The binder covers a mostly helical surface of topoisomerase II from Vibrionaceae, where greasy side chains lie among acidic residues, serines and histidines. It is a nanobody of 121 residues, with binding loops called CDR1, CDR2 and CDR3. All structures and binding effects here are computed, not measured.

Target sequence, possibly a single domain: MPTVIPFPKENAQRTEDTCALTELIKEELMHLSSNEYMINCILERMKPFIASIDYDLSFDVELNDKNEEAMMELIPAVQKLQTRFDGIISDLISERILHEIHLFHIERATKM

Starting nanobody: QVQLVESGGRLVQTGGSLRLSCAASGDTDSIFLVGWFRQAPGKEREFVAAIKWNGPNTYYADSVAGRFTISRDNAKNTVALQMNSLKPEDTAIYYCAAKEPGSPYLGFGYWGQGTQVTVSS

Predicted structure:
Amino acid sequence: MPTVIPFPKENAQRTEDTCALTELIKEELMHLSSNEYMINCILERMKPFIASIDYDLSFDVELNDKNEEAMMELIPAVQKLQTRFDGIISDLISERILHEIHLFHIERATKM
Amino acid sequence: QVQLVESGGRLVQTGGSLRLSCAASGDTDSIFLVGWFRQAPGKEREFVAAIKWNGPNTYYADSVAGRFTISRDNAKNTVALQMNSLKPEDTAIYYCAAKEPGSPYLGFGYWGQGTQVTVSS
């Protein structure tokens, strides 16, 4: 019987149109600024980045009497790795959001 | 655990300048970003500026870009906010905050007590 170890944060929920991650990023931007024009510009510029971090770390395994004990020991380690990877992606998103805010302002200052 | 202590807030006149300082202590190896936030009476807390703890990257809110400069002194484990061309709308309590690696998005987990900046007309 195949057993799938899902990534704690489901990329499948985000893959249709990246709507879930895009909306989350929009919410974070709204906590930082009320400038809707800037927020929309940043979201448009981030579309390729959001698409590039769309990933799925889940995999199928066949559980049987020979491998059940090993798989039960493996599951916590895989989940820990998935959590650490999600943290790295979260850090990249955080830094990119702040960078886009800064870049938006620089572009306006040089174009005025 | 990270402890943050702000200093330098005071009364200044419109057009004036002020430098805030934030001293970090404790487990400073666990810092990813240090930021400044501010909260005026009756308003929501707003982002002002941030700096990467182990790198040169700096970030600014639209309302302060070009007037404020964030910097870090690695030897002293301090972060400074140089505020120039101050306006009455910059009046607020300014908070230093730190974000750990891997915390959700812009979730800053450590906060100082705040320092009052008042800009008079």
């Amino acid at each position: 019987m195949p057993t799938v170890i899902p990534f704690p944060k489901e990329n499948a929920q985000r893959t249709e149109d990246t709507c879930a991650l895009t909306e989350l990023i929009k919410e974070e931007l709204m906590h930082l600024s009320s400038n809707e024009y800037m927020i929309n510009c940043i979201l448009e510029r981030m579309k390729p980045f959001i698409a590039s971090i769309d990933y799925d770390l889940s995999f199928d395994v066949e559980l049987n009497d020979k491998n059940e004990e090993a798989m039960m020991e493996l599951i916590p380690a895989v989940q820990k790795l998935q959590t650490r990877f999600d943290g790295i992606i979260s850090d990249l998103i955080s830094e990119r959001i702040l960078h886009e805010i800064h870049l938006f302002h620089i572009e306006r200052a040089t174009k005025m | 655990q990270v402890q943050l202590v702000e200093s330098g807030g005071r009364l200044v006149q419109t057009g004036g300048s002020l430098r805030l300082s934030c001293a970090a202590s404790g487990d400073t190896d666990s810092i990813f970003l240090v930021g400044w936030f501010r909260q005026a009476p009756g308003k929501e807390r707003e982002f002002v500026a941030a700096i990467k703890w182990n790198g040169p990257n700096t970030y600014y809110a639209d309302s302060v870009a070009g007037r404020f400069t964030i910097s870090r002194d690695n030897a002293k484990n301090t972060v400074a906010l140089q505020m120039n061309s101050l306006k009455p709308e910059d009046t607020a309590i300014y908070y230093c905050a730190a974000k750990e690696p891997g915390s959700p998005y812009l979730g800053f987990g450590y906060w100082g007590q705040g320092t009052q900046v008042t800009v008079s007309s």

Numbering runs sequentially along each chain, not by an antibody scheme. Each trial edits the template, meaning the best design so far, and is compared with it.

## Trial 1: position 59

The edit is Y to D at position 59, in the binder's CDR2. The starting design cannot be placed reliably on the target, so the tyrosine's contacts are unknown. Would I regret ordering this variant?

Prediction: Probably; binding gets worse. The variant's placement is uncertain too, so contacts cannot explain the decline.

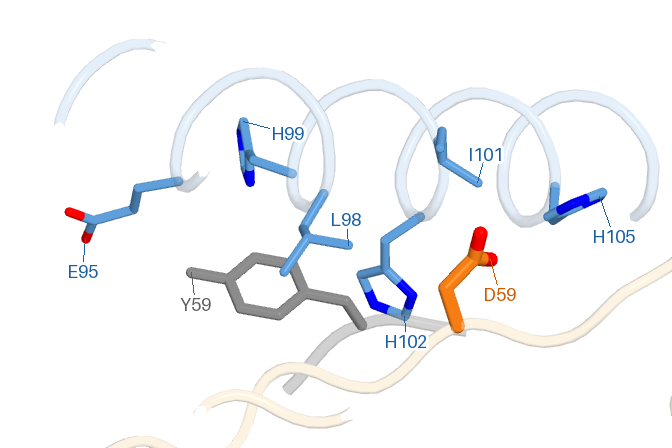
Y to D at position 59 near target E95, L98, H99 and H102, with the old side chain gray, the new one orange and target residues blue. These views use one predicted model apiece and draw its polar contacts as dashes; only those that persist from model to model count as bonds in the text.

## Trial 2: position 100

The edit is E to T at position 100, in CDR3, where the glutamate has no established partners. Should I expect a boost in binding?

Prediction: No, expect a decline. Neither design has a dependable pose, leaving the cause open. The starting design remains the template.

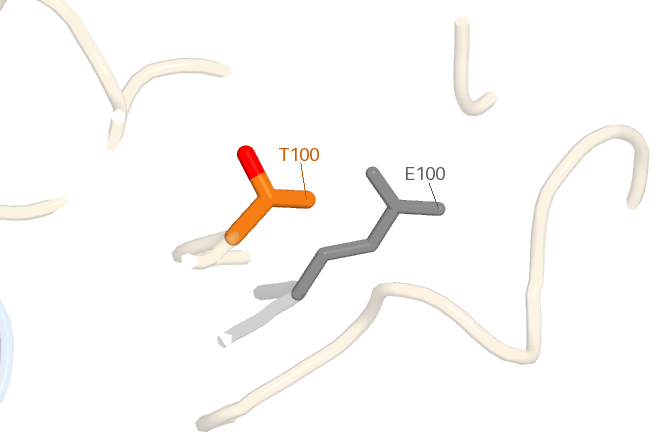
E to T at position 100, with no target residue close enough to draw.

## Trial 3: position 33

The edit is L to F at position 33, in CDR1. What the leucine touches is likewise unknown. Is the variant worse at binding than the template?

Prediction: No, it is better. A credible pose emerges, with the new ring against target S94, E95 and L98. Its broad, flat face plausibly covers this stretch of helix better than leucine can. F33 joins the template.

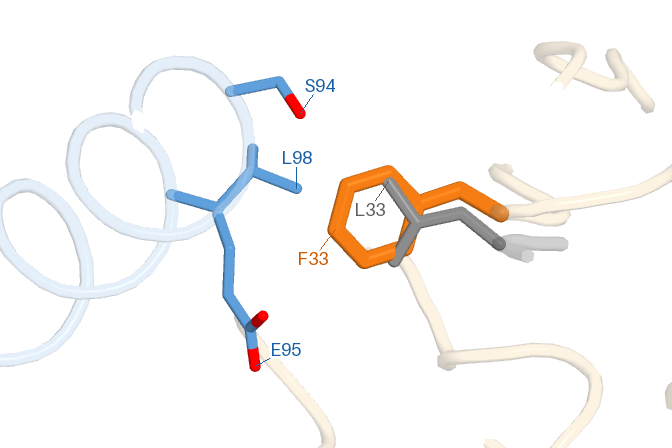
L to F at position 33, beside target S94, E95 and L98.

## Trial 4: position 59

The edit is Y to Q at position 59. In the current template, the tyrosine hydrogen-bonds to target E95 and rests against L98 and H99. Does the edit hurt binding?

Prediction: Yes, it hurts, and the pose becomes uncertain. Glutamine can donate a hydrogen bond, but probably cannot replace the ring's contact surface. Y59 stays.

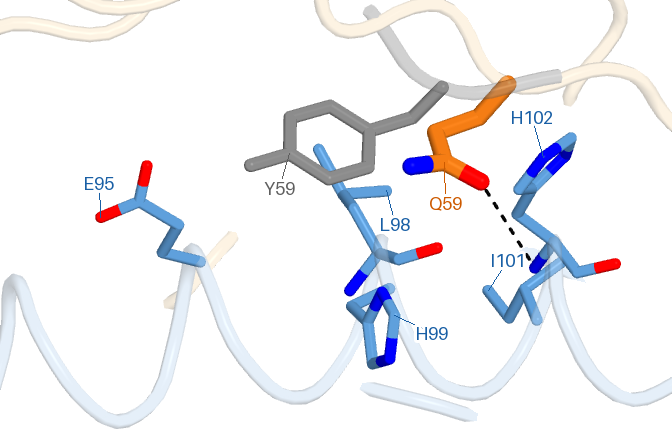
Y to Q at position 59, near target E95, L98 and H99.

## Trial 5: position 59

The edit is Y to N at position 59, putting a shorter amide where tyrosine meets target E95, L98 and H99. Is binding diminished?

Prediction: Yes, it is diminished. No trustworthy pose is found. Asparagine likely lacks both the reach and the bulk to span these residues, and the template is unchanged.

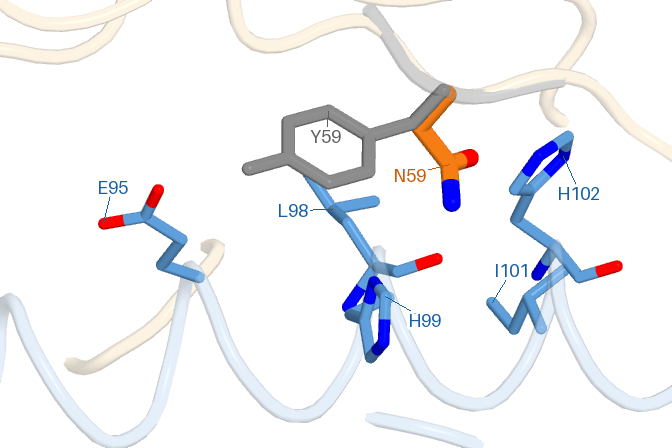
Y to N at position 59, with the variant laid onto the earlier design's pose near target E95, L98 and H99.

## Trial 6: position 52

The edit is K to Q at position 52, in CDR2. The lysine lies along target E95 and forms a salt bridge with it. Does the binder bind better with glutamine?

Prediction: No, worse, and it can no longer be placed with confidence. Glutamine is polar but neutral, so losing the charge pair is the likely cost. K52 stays.

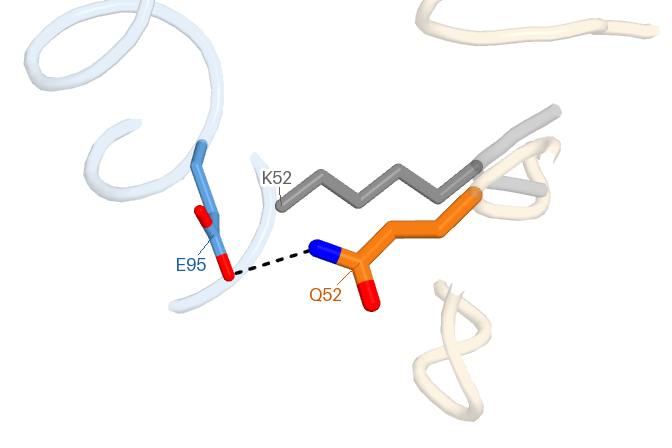
K to Q at position 52, beside target E95.

## Trial 7: position 59

The edit is Y to I at position 59, replacing the residue that bonds to target E95 and covers L98 and H99 with a branched hydrocarbon. Is this an order I would regret?

Prediction: Probably; binding weakens, and the pose is in doubt. Isoleucine has no ring and nothing to offer E95, which suggests that greasiness alone is not enough. The template keeps Y59.

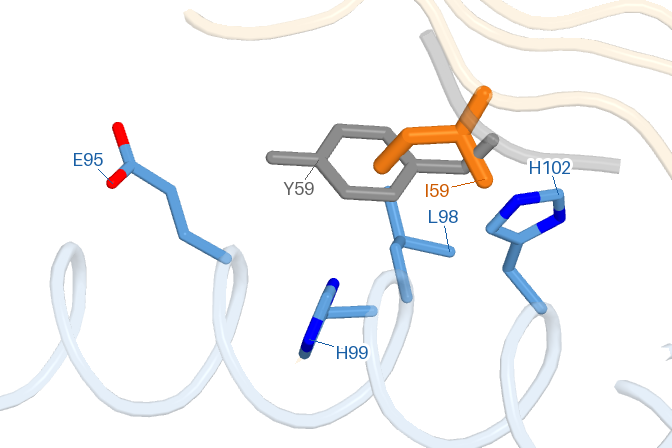
Y to I at position 59, near target E95, L98, H99 and H102.

## Trial 8: position 59

The edit is Y to R at position 59. A long, positive side chain takes tyrosine's place by target E95, L98 and H99. Should I expect stronger binding?

Prediction: No, expect a steep decline, with no reliable pose. Arginine could in principle pair with E95, but may crowd the binder's K52, which already does. Together, the edits here suggest a need for tyrosine's combination of rigid ring and hydroxyl, so it stays.

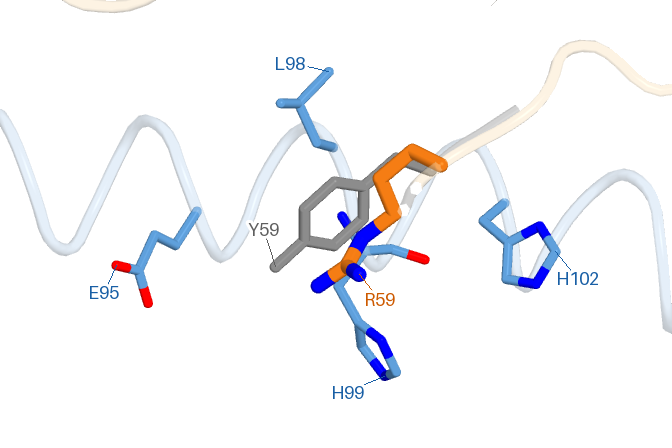
Y to R at position 59, near target E95, L98, H99 and H102.

## Trial 9: position 105

The edit is Y to R at position 105, in CDR3. The tyrosine contacts target L24, E28, S90 and I93, and its backbone hydrogen-bonds to S90. Does the variant bind worse than the template?

Prediction: No, it binds better. Arginine keeps only the backbone bond, while the binder's neighboring L106 leaves target L32 and settles against L24, I25 and E28. Binder F33 loses touch with target S94, and binder K99 loses a salt bridge to target D91. The gain may come from letting L106 occupy the space the tyrosine held, since arginine shows no new pairing of its own. R105 is carried forward.

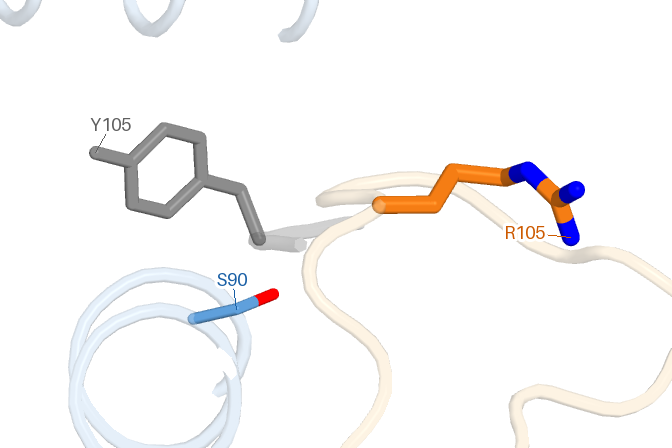
Y to R at position 105 near target S90, with the old binder laid onto the new pose.

## Trial 10: position 106

The edit is L to G at position 106, in CDR3. The leucine nestles among target L24, I25, E28, S90 and I93, with a backbone hydrogen bond to S94. Does glycine harm binding?

Prediction: Yes, severely, and the binder has no dependable placement. Removing the side chain presumably empties a largely hydrophobic patch and loosens the loop. L106 stays.

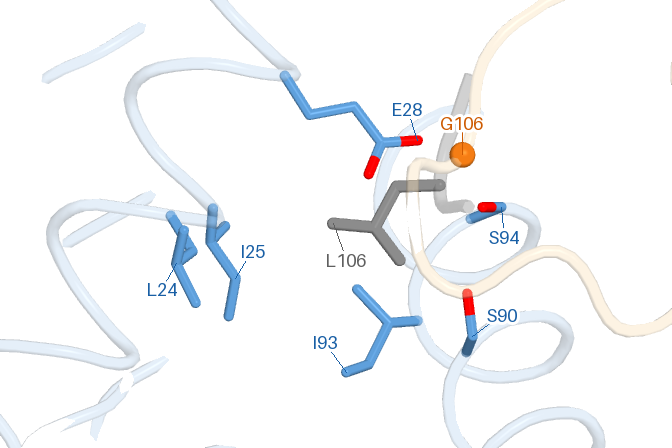
L to G at position 106, among target L24, I25, E28, S90, I93 and S94.

## Trial 11: position 104

The edit is P to Y at position 104, in CDR3, where the proline only grazes target S90. Is binding reduced in this variant?

Prediction: Yes, it is reduced. Tyrosine merely brushes target I5 and S90, although binder K99 regains its salt bridge to D91. The large ring seems to find no snug seat, but the contacts do not fully explain the loss. The template is unchanged.

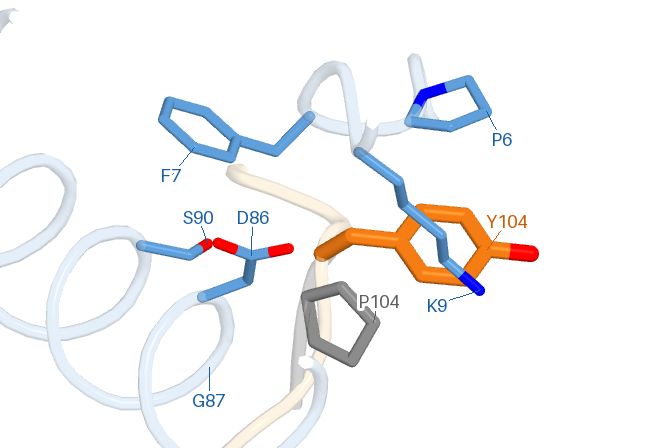
P to Y at position 104, near target P6, F7, K9, D86, G87 and S90.

## Trial 12: position 99

The edit is K to N at position 99, in CDR3. In the template, the lysine leans on target S94. Does the binder bind better with asparagine?

Prediction: No, far worse, and the pose becomes unreliable. Asparagine gives up both length and positive charge, which probably matter with the target's acidic D91 nearby. The edit is dropped.

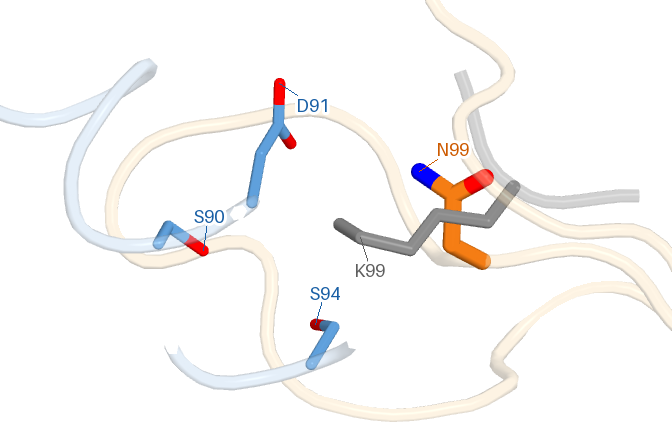
K to N at position 99, near target S90, D91 and S94.

## Trial 13: position 99

The edit is K to E at position 99, reversing the charge of the residue against target S94. Would I be sorry to have ordered it?

Prediction: Very likely; binding falls sharply, and no convincing pose remains. Glutamate may repel target D91, though the large loss with neutral asparagine suggests that giving up the long, positive side chain is costly in itself. This edit is dropped too.

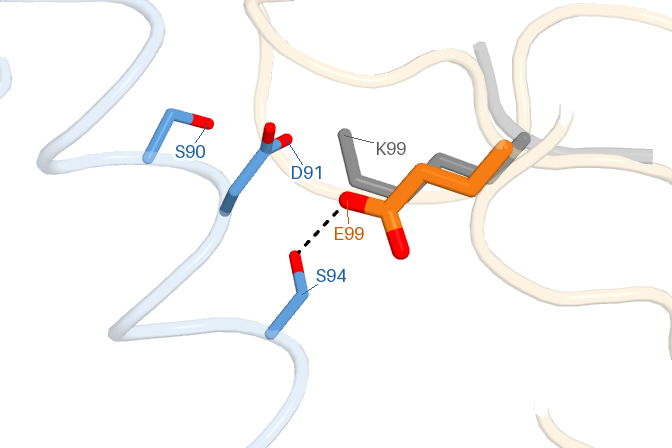
K to E at position 99, near target S90, D91 and S94.

## Trial 14: position 33

The edit is F to R at position 33, in CDR1. The ring currently sits against target E95 and L98. Should I expect this to boost binding?

Prediction: No, expect a decline. Arginine keeps contact with L98 and hydrogen-bonds to S94, but loses E95; binder K99 again pairs with target D91. These polar gains apparently cannot make up for a well-seated aromatic ring. F33 stays.

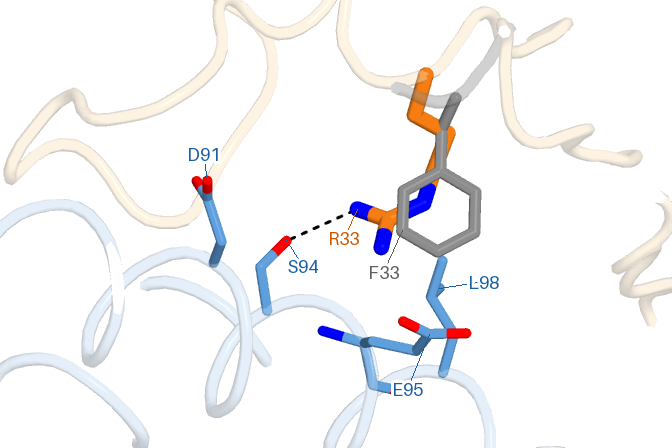
F to R at position 33, near target D91, S94, E95 and L98.

## Trial 15: position 104

The edit is P to V at position 104, replacing the proline that lightly touches target S90. Is this variant a weaker binder than the template?

Prediction: No, it is stronger. Valine fits against target D86, its backbone hydrogen-bonds to S90, and binder K99 recovers its salt bridge to D91. That bridge also appears with tyrosine here, so it cannot be the whole explanation. Valine's compact shape probably lets the loop sit closer than tyrosine allows, and unlike proline it has a backbone NH. V104 enters the template.

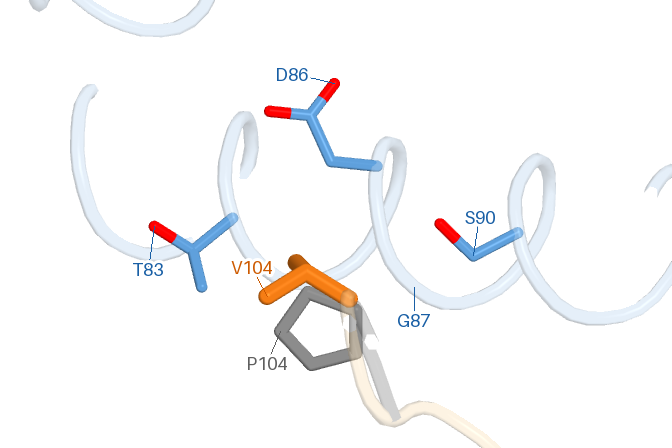
P to V at position 104, near target T83, D86, G87 and S90.

## Trial 16: position 32

The edit is F to Y at position 32, in CDR1, adding a hydroxyl to a ring that rests on target D91. Does it hurt binding?

Prediction: No, binding is essentially unchanged. Tyrosine keeps the D91 contact and adds a hydrogen bond to E95, which may only repay the cost of displacing water. The template retains F32.

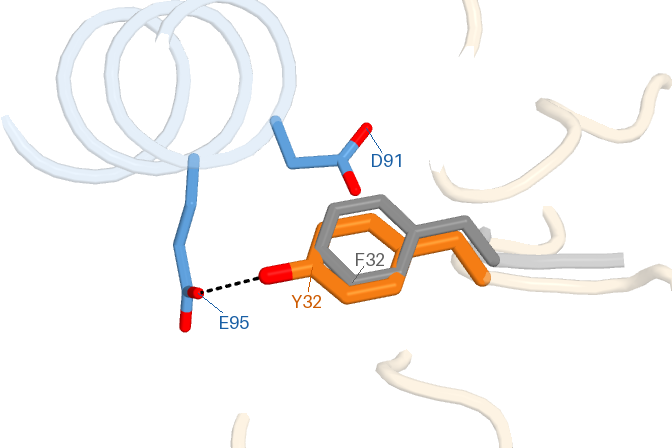
F to Y at position 32, beside target D91 and E95.

## Trial 17: position 99

The edit is K to R at position 99. The lysine now forms a salt bridge with target D91 and lies against S94. Is binding diminished?

Prediction: No, it is enhanced. Arginine keeps the salt bridge, presses against both residues and hydrogen-bonds to S94. The backbone bond to S94 passes from binder L106 to G107, and binder F108 gains contact with target L98. Arginine's broad guanidinium group likely serves D91 and S94 together while preserving the charge that asparagine and glutamate lack. R99 is kept.

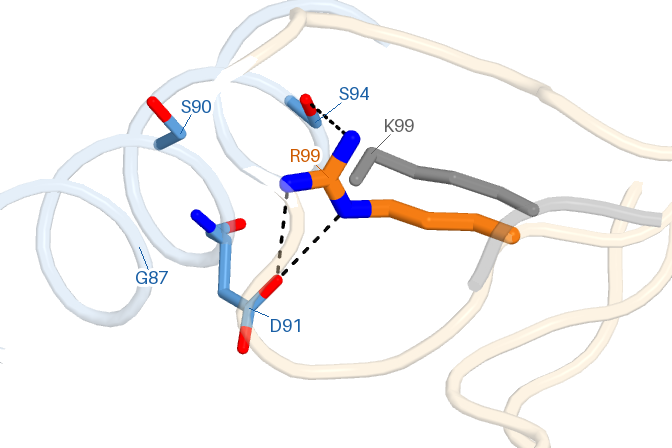
K to R at position 99, near target G87, S90, D91 and S94.

## What the target wants

The best design overall carries L to F at position 33, K to R at position 99, P to V at position 104 and Y to R at position 105. It is predicted to bind far better than the start, with moderate confidence in the modelled interface.

Final nanobody: QVQLVESGGRLVQTGGSLRLSCAASGDTDSIFFVGWFRQAPGKEREFVAAIKWNGPNTYYADSVAGRFTISRDNAKNTVALQMNSLKPEDTAIYYCAAREPGSVRLGFGYWGQGTQVTVSS

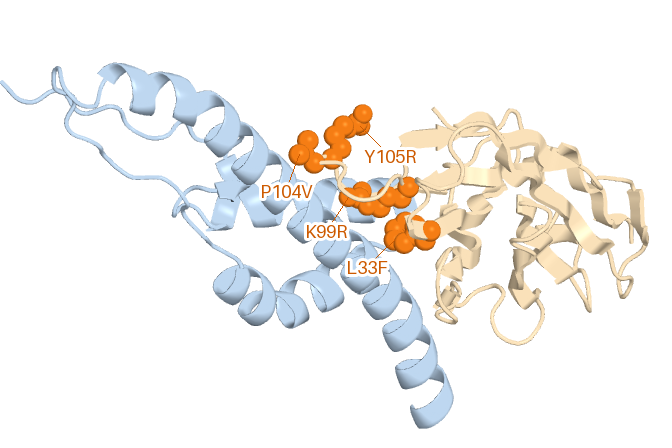
The final complex, with the target pale blue, the binder pale orange and side chains that differ from the start as orange spheres.

The predictions favor aromatic cover for the helix around target E95 and L98: phenylalanine at binder position 33 and tyrosine at 59. They also favor positive partners for its acids, with binder K52 at target E95 and binder R99 at target D91.

In CDR3, they favor leucine at 106 against target L24, I25 and I93, compact valine at 104, and arginine over tyrosine at 105, apparently to leave L106 room. Position 32 accepts phenylalanine or tyrosine. The binder's framework also meets the target in the model, with F37 and F47 at L32, Y60 at H102, and D62 at H105 and R108, though no trial tests these positions.

The predictions argue against replacing Y59, swapping F33 for arginine, removing the positive charge at 52 or 99, stripping the side chain from 106, putting a bulky ring at 104, or, on the starting design at least, using threonine at 100. An added hydrogen bond or salt bridge does not by itself guarantee better predicted binding; the side chain's shape has to suit the surface too.